The target was a bacterial DUF2200 family protein.

Target sequence: MAGHRIFGTPFASIYPHYVAKAERKGQRREDVDLVVCWLTGYDAAGLERALTTEVDLETFFAEAPAVTPYATQITGLICGVRVEEVEDPLMQQIRWMDKLVDEVARGKKLGSVLRGDDVDAARVRAGLPAGTPSVGSRA

Starting nanobody, numbered sequentially along the chain: QWQLVESGGGLVQAGGSLRLSCTASGFTFSNADMGWYRQTAGNEREWVAFILYDGIAFYADSVKGRFTISRDNAKNTVYLQMNSLKPEDTAVYYCAAWDYSGTRESWGQGTPVTVSS

Predicted complex (target, then binder):
């Protein structure tokens, strides 16, 4: 029987919705990129390749260089359902990504979004701009 | 028991419009991801459109710009508005649902759509 369509949906089809969700709440596209890269181990070049080749979500996660060792700490509710209770591994990875983007959009501090991992180190690993000032600005 | 009932199919001339409805029961609709698929005789079922529990929608290339999927959580109903119909849109259209975990799924019995020249 045909499976859940999201698995065959291109990551490039999802990504603009994530960016729009964050930007509507005043958050930056770069922070969406950070949490996606942090979750999957892709760097900025890998993320760009996923966008341009329109790789589907099944392949996107199957080829992820390194799922974060913090993944089991991605817990809590989204739309009334606990992410940690999702049983299908690929669906859970997708819902992990959904949860992290939701937390960015809500303005949660990035150190908390990354479950206590080092935000500056995560930016460097991903090839994203480093050296975010903490006082009054994220420039 | 999860149940999906499609309606709104029929015969329509090319260039015309049709709206399909799918009413769900037996599960928490607001947590479900919903989709429309179609099938012609002798072929595999083809994905047409999908709408996530939070309202984000996706479309097959063959229907982009012509079809719109939407949902009304108060009525437990998903819709497919089909505009600018072509003979190649002729198929049996199926509604499908998955729960938030993706492990439970349900399918409707299908509603036939025929688009004549």
């Amino acid at each position: 029987m045909a499976g859940h369509r999201i698995f065959g949906t291109p990551f490039a089809s999802i990504y603009p919705h994530y960016v729009a969700k964050a930007e509507r709440k005043g958050q930056r596209r770069e922070d969406v990129d950070l949490v996606v890269c942090w979750l999957t181990g892709y760097d900025a070049a890998g993320l760009e390749r996923a966008l341009t080749t329109e790789v589907d979500l099944e392949t996107f996660f199957a080829e992820a260089p390194a799922v974060t060792p913090y993944a089991t700490q991605i817990t809590g509710l989204i739309c009334g359902v606990r992410v940690e209770e999702v049983e299908d591994p690929l669906m859970q990875q997708i819902r992990w990504m959904d949860k992290l983007v939701d937390e960015v959009a809500r303005g949660k501090k990035l150190g908390s979004v990354l479950r206590g991992d080092d935000v500056d180190a995560a930016r460097v690993r991903a090839g994203l701009p480093a050296g975010t000032p903490s006082v009054g600005s994220r420039a | 028991q999860w149940q999906l009932v499609e309606s709104g199919g029929g015969l329509v001339q090319a260039g015309g419009s049709l709206r399909l409805s799918c009413t769900a029961s037996g599960f928490t609709f607001s947590n479900a991801d919903m989709g429309w698929y179609r099938q012609t005789a002798g072929n595999e079922r083809e994905w047409v459109a999908f709408i996530l529990y939070d309202g984000i929608a996706f479309y097959a290339d063959s229907v982009k710009g012509r079809f719109t999927i939407s949902r009304d959580n108060a009525k437990n109903t998903v819709y497919l508005q089909m505009n600018s119909l072509k003979p190649e849109d002729t198929a049996v259209y199926y509604c499908a649902a998955w729960d938030y975990s993706g492990t439970r799924e349900s399918w409707g019995q299908g509603t036939p759509v025929t688009v004549s020249s």

All structures and outcomes here were predicted by a model, and none was tested experimentally.

Trial 1 changed W to L at position 98, in the binder's CDR3, where the tryptophan lay against target G3 and H4. The predicted consequence was weakened binding, and W98 was kept. The variant could not be placed reliably on the target. Leucine probably lacked the broad, flat face needed to cover this stretch near the target's N terminus.

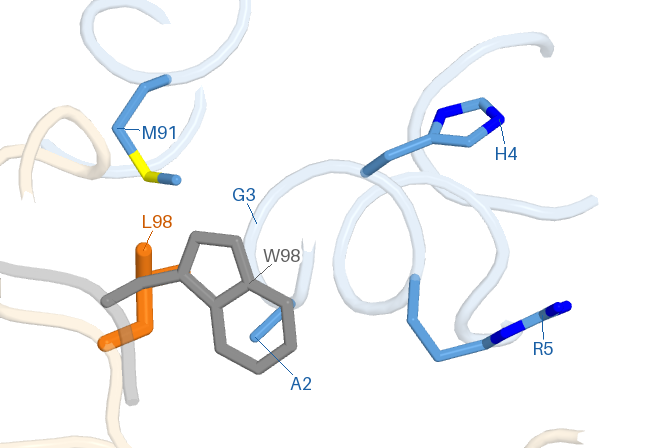
W to L at binder position 98, with the old side chain in gray, the new one in orange, and target A2, G3, H4, R5 and M91 in blue. Throughout, dashed lines are the polar contacts of just the one model drawn; the discussion ignores those that don't recur across predictions.

Trial 2 changed D to L at position 33, in CDR1. The aspartate touched and hydrogen-bonded to target H4 and formed a salt bridge with target R95. The predicted effect was that binding got weaker, so D33 stayed. No dependable complex emerged, plausibly because leucine could supply neither the hydrogen bond nor the negative charge.

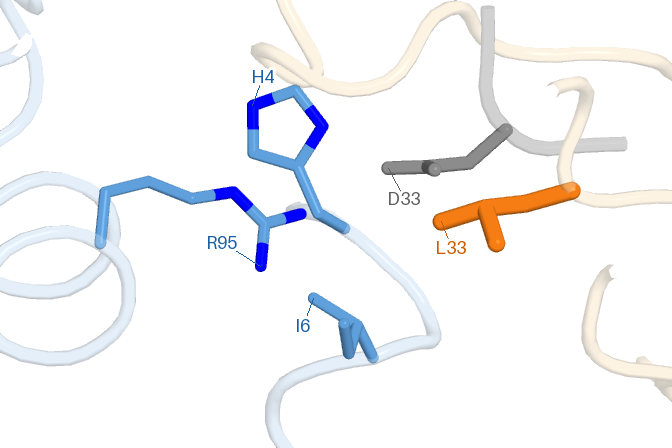
D to L at position 33, with target H4, I6 and R95.

Trial 3 changed Y to E at position 100, in CDR3. The tyrosine rested against target I78, V81 and R95, with a backbone hydrogen bond to R95. The mutation was expected to lower affinity for the target and was dropped. The variant's placement was uncertain. Although glutamate might have paired with the arginine, its charge probably suited the neighbouring hydrophobic residues poorly.

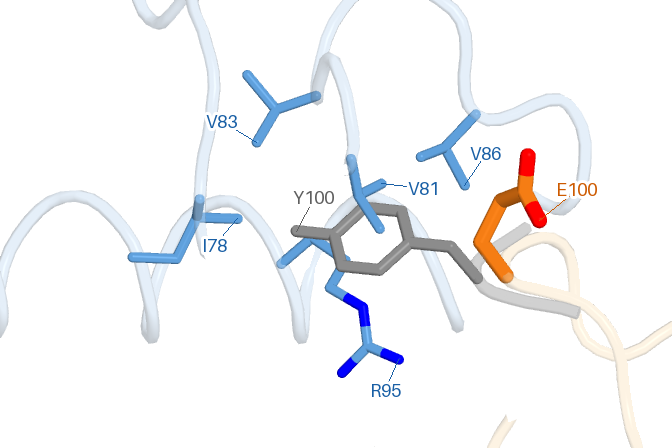
Y to E at position 100, with target I78, V81, V83, V86 and R95.

Trial 4 changed Y to V at position 100, again replacing the ring that met target I78, V81 and R95. The computed outcome for binding was a decline, and tyrosine remained. The model found no convincing arrangement for the pair. Hydrophobic character alone seemed insufficient, perhaps because valine was too short to span the patch.

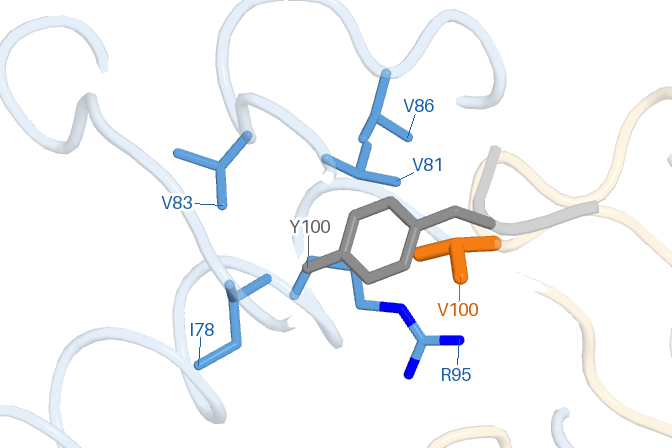
Y to V at position 100, with target I78, V81, V83, V86 and R95.

Trial 5 changed T to I at position 103, a CDR3 residue that only grazed target E87. The change hurt predicted binding and was set aside. The variant had no well-defined binding mode, and so faint an original contact did not explain the loss. A polar side chain may have been preferable beside the target's glutamate.

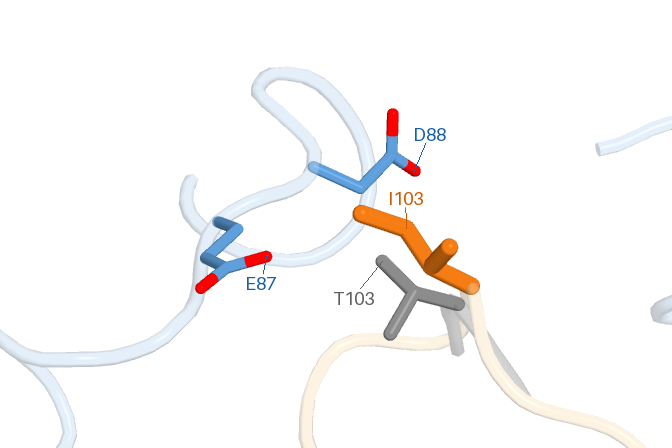
T to I at position 103, with target E87 and D88.

Trial 6 changed Y to F at position 100, removing the hydroxyl from the ring that contacted target I78, V81 and R95. The modelled consequence was strengthened binding, and this variant became the working design. F100 kept those contacts and the backbone hydrogen bond, and also reached target V86. Elsewhere, binder Y53 gained contact with target I78 and a hydrogen bond to target D98. Taken with the glutamate and valine results, this suggested that the patch preferred a large, wholly nonpolar ring.

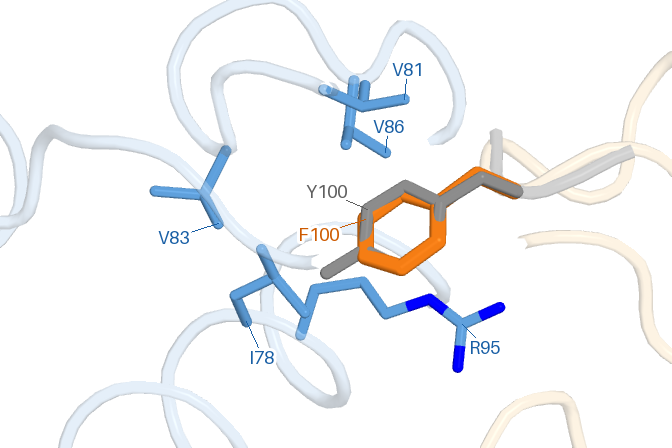
Y to F at position 100, with target I78, V81, V83, V86 and R95.

Trial 7 changed S to I at position 101, in CDR3. In the working design, the serine brushed target E85, V86, E87, D88 and M91. The predicted effect was much weaker binding, and S101 was retained. The complex could not be modelled with confidence. A bulky hydrophobic side chain may have fitted badly against this largely acidic stretch.

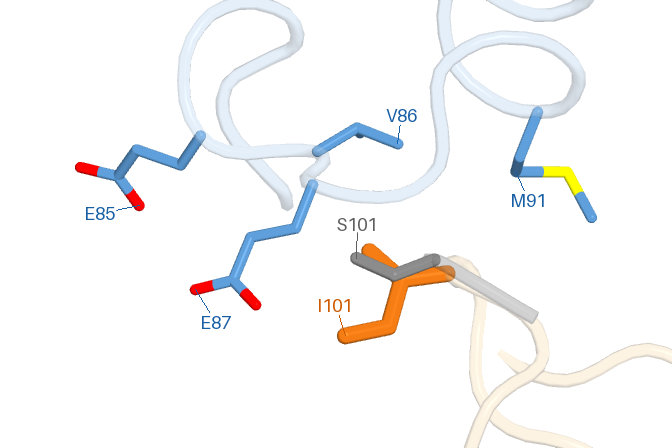
S to I at position 101, with target E85, V86, E87 and M91.

Trial 8 changed I to L at position 56, in CDR2, where the isoleucine leaned on H17 in a target helix. The mutation was expected to leave affinity about the same, and the working design kept I56. Leucine touched target I14 as well as H17, but the added contact brought no clear benefit, perhaps because the two isomers buried similar surface.

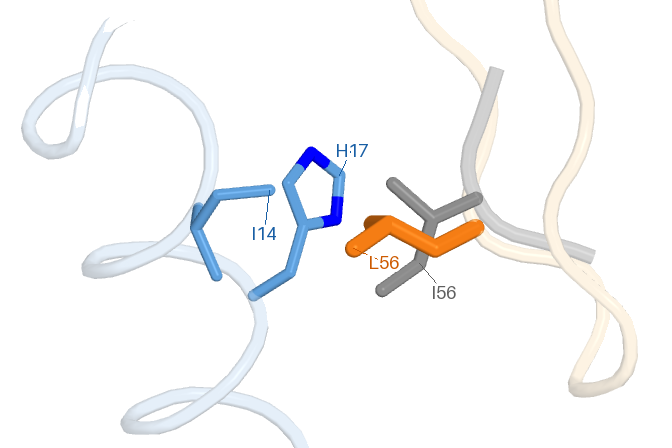
I to L at position 56, with target I14 and H17.

Trial 9 changed D to N at position 54, a CDR2 residue with no persistent target contact. The predicted outcome for binding was an improvement, and N54 joined F100 in the working design. The asparagine made only glancing contact with target D98. Removing a negative charge near that aspartate may have relieved repulsion while preserving the side chain's size and polarity.

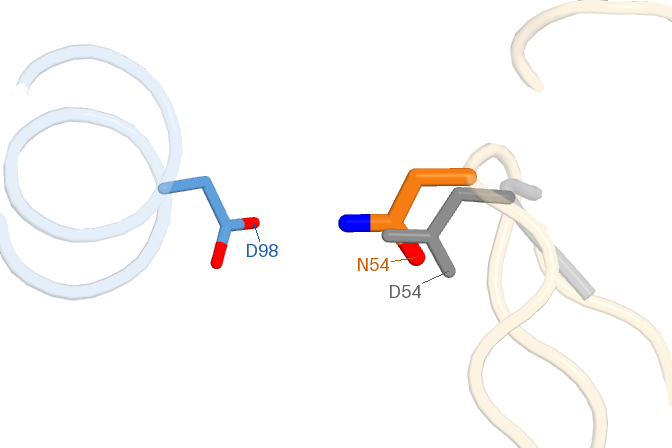
D to N at position 54, with target D98.

Trial 10 changed F to E at position 100. The phenylalanine sat against target I78, V81, V86 and R95, with a backbone hydrogen bond to R95. The change severely hurt computed binding, so F100 stayed. As in trial 3, glutamate gave no trustworthy placement, consistent with a cost for putting charge into a mostly hydrophobic patch.

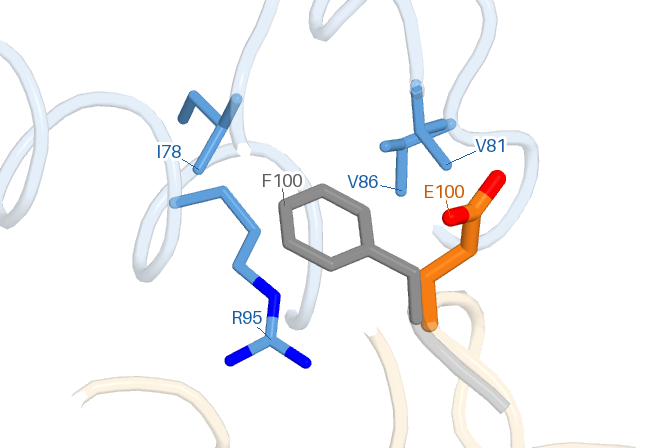
F to E at position 100, laid onto the earlier design's pose, with target I78, V81, V86 and R95.

Trial 11 changed G to E at position 102, in CDR3, where the glycine lightly touched target H4 and M91. The predicted consequence was greatly weakened binding, and the mutation was dropped. Glutamate made no lasting contact with the target. There may have been little room for a charged side chain, or the loop may have needed glycine's backbone freedom.

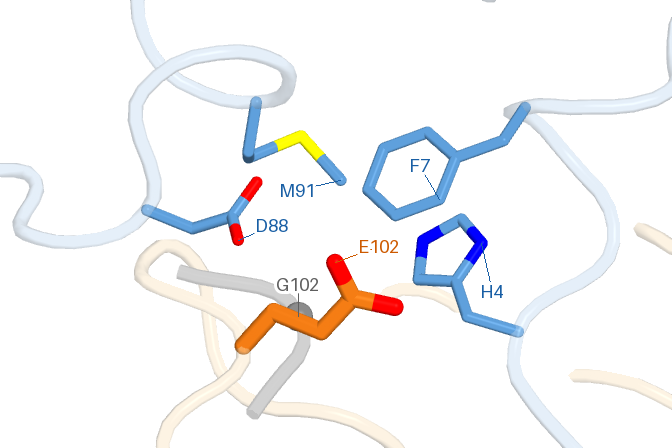
G to E at position 102, with target H4, F7, D88 and M91.

Trial 12 changed A to T at position 57, a CDR2 residue in marginal contact with target H17. The modelled effect was that binding got neither appreciably stronger nor weaker, and A57 was kept. Threonine skimmed the same histidine, suggesting a peripheral position with room for a slightly larger residue.

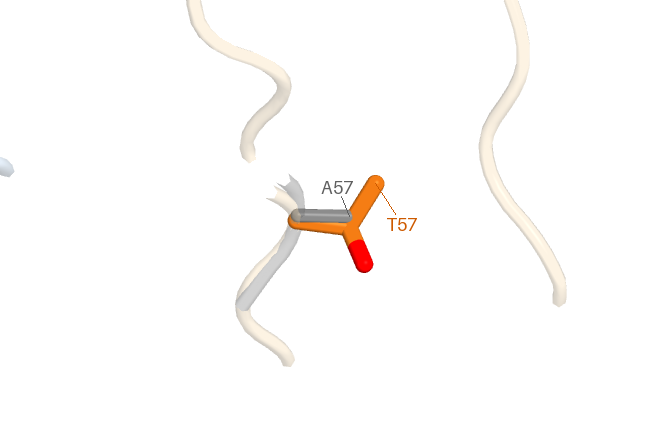
A to T at position 57, with no target residue close enough to be drawn.

Trial 13 changed L to E at position 52, in CDR2, where the leucine nestled against target I6. The mutation was expected to lower affinity sharply, and L52 remained. The model did not settle on a reliable complex. Glutamate probably removed a hydrophobic contact and introduced a charge that was costly to bury beside the isoleucine.

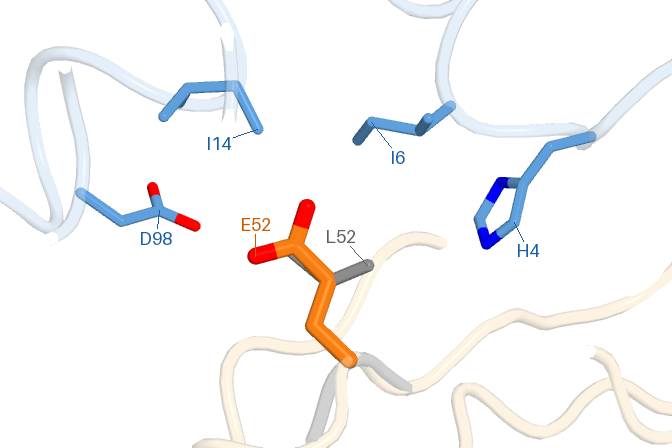
L to E at position 52, laid onto the earlier design's pose, with target H4, I6, I14 and D98.

Trial 14 changed N to R at position 31, in CDR1. The asparagine contacted target C79 and V81 and hydrogen-bonded to the C79 backbone. The modelled outcome for binding was a decline, so N31 stayed. Arginine kept those interactions and also touched target G80, bonding to its backbone. The contacts therefore did not explain the result, although restraining a long, charged side chain may have cost more than it returned.

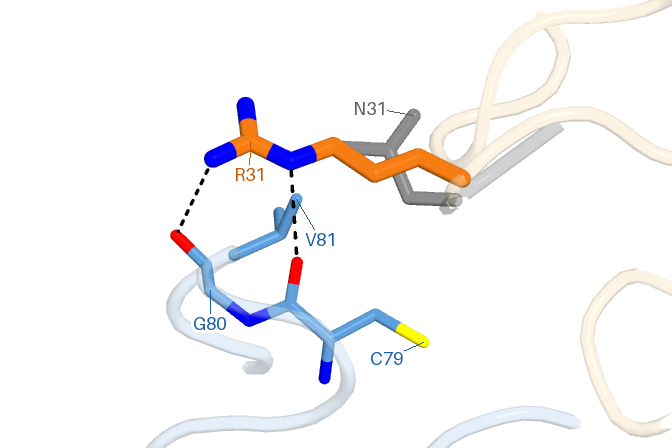
N to R at position 31, with target C79, G80 and V81.

Trial 15 changed F to A at position 58, in CDR2, where the ring covered target I6, T9, S13 and I14. The change helped predicted binding, and A58 entered the working design. Alanine retained only a light touch on target T9. Binder F50 gained contacts with target I6 and T9 and lost its contact with H4, while binder N31 lost contact with target V81. Removing the ring may have let F50 settle more comfortably against the target.

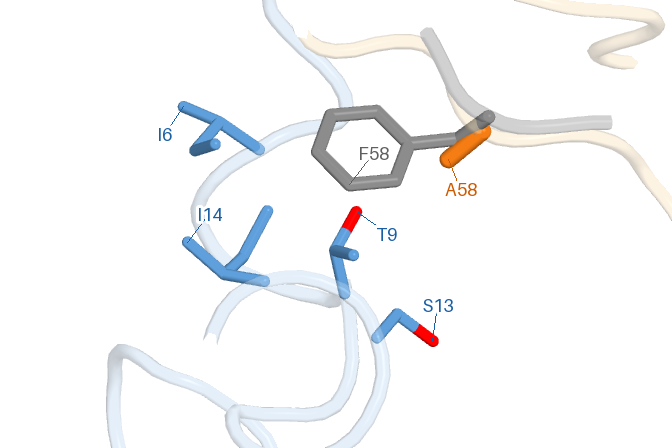
F to A at position 58, with target I6, T9, S13 and I14.

Trial 16 changed I to L at position 56, this time with N54 and A58 in the binder. Here the isoleucine contacted target I14, H17 and Y18. The predicted effect was weaker binding, and I56 was retained. Leucine still met target I14 and H17 but missed Y18, and binder Y53 lost its hydrogen bond to target D98. Since the same mutation had been neutral in trial 8, the intervening changes had probably made isoleucine's shape matter more.

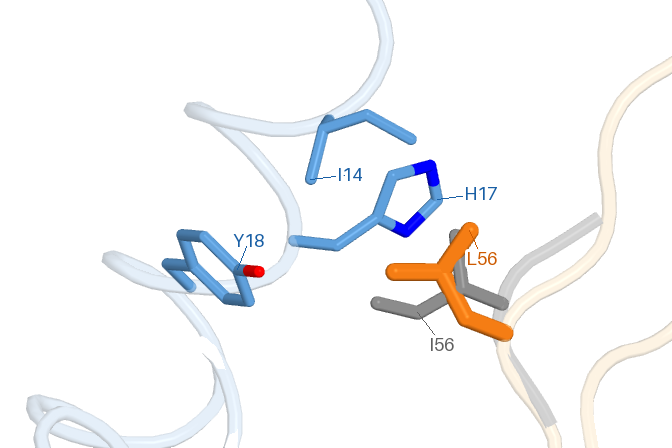
I to L at position 56, with target I14, H17 and Y18.

The best design of the series combined D to N at position 54, F to A at position 58 and Y to F at position 100. It ranked far above the start in predicted binding, and its interface was modelled with moderate confidence.

Final sequence: QWQLVESGGGLVQAGGSLRLSCTASGFTFSNADMGWYRQTAGNEREWVAFILYNGIAAYADSVKGRFTISRDNAKNTVYLQMNSLKPEDTAVYYCAAWDFSGTRESWGQGTPVTVSS

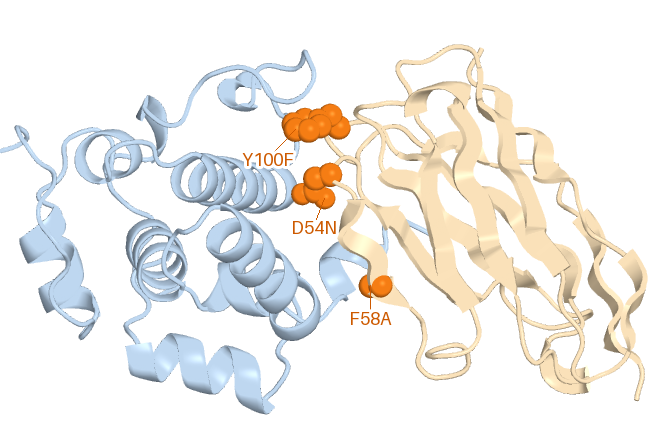
The whole final complex, with the target in pale blue, the binder in pale orange and the side chains that differ from the start as orange spheres.

In CDR3, the predictions favored a nonpolar aromatic ring at position 100, facing target I78, V81, V86 and R95, and tryptophan at 98 over target G3 and H4. In CDR1, they favored aspartate at 33 to engage target H4 and R95, and asparagine over arginine at 31 beside target C79. In CDR2, they favored hydrophobic L52 against target I6, isoleucine at 56 against target I14, H17 and Y18, neutral asparagine at 54 near target D98, and a small residue at 58.

Several unmutated binder residues also supported the modelled interface. F50 met target R5, I6 and T9, and Y53 met target I78, C79 and R95 while hydrogen-bonding to D98. From the framework, Y37 and W107 touched target A2, Y37 bonded to the backbone of target G3, and W47 lay against target R5.

The predictions argued against glutamate at binder positions 52, 100 and 102, isoleucine at 101 and 103, leucine at 33 and 98, and valine at 100. Overall, they favored nonpolar side chains on the target's hydrophobic patches, an acid placed to meet its R95, and small or polar residues along its acidic loop.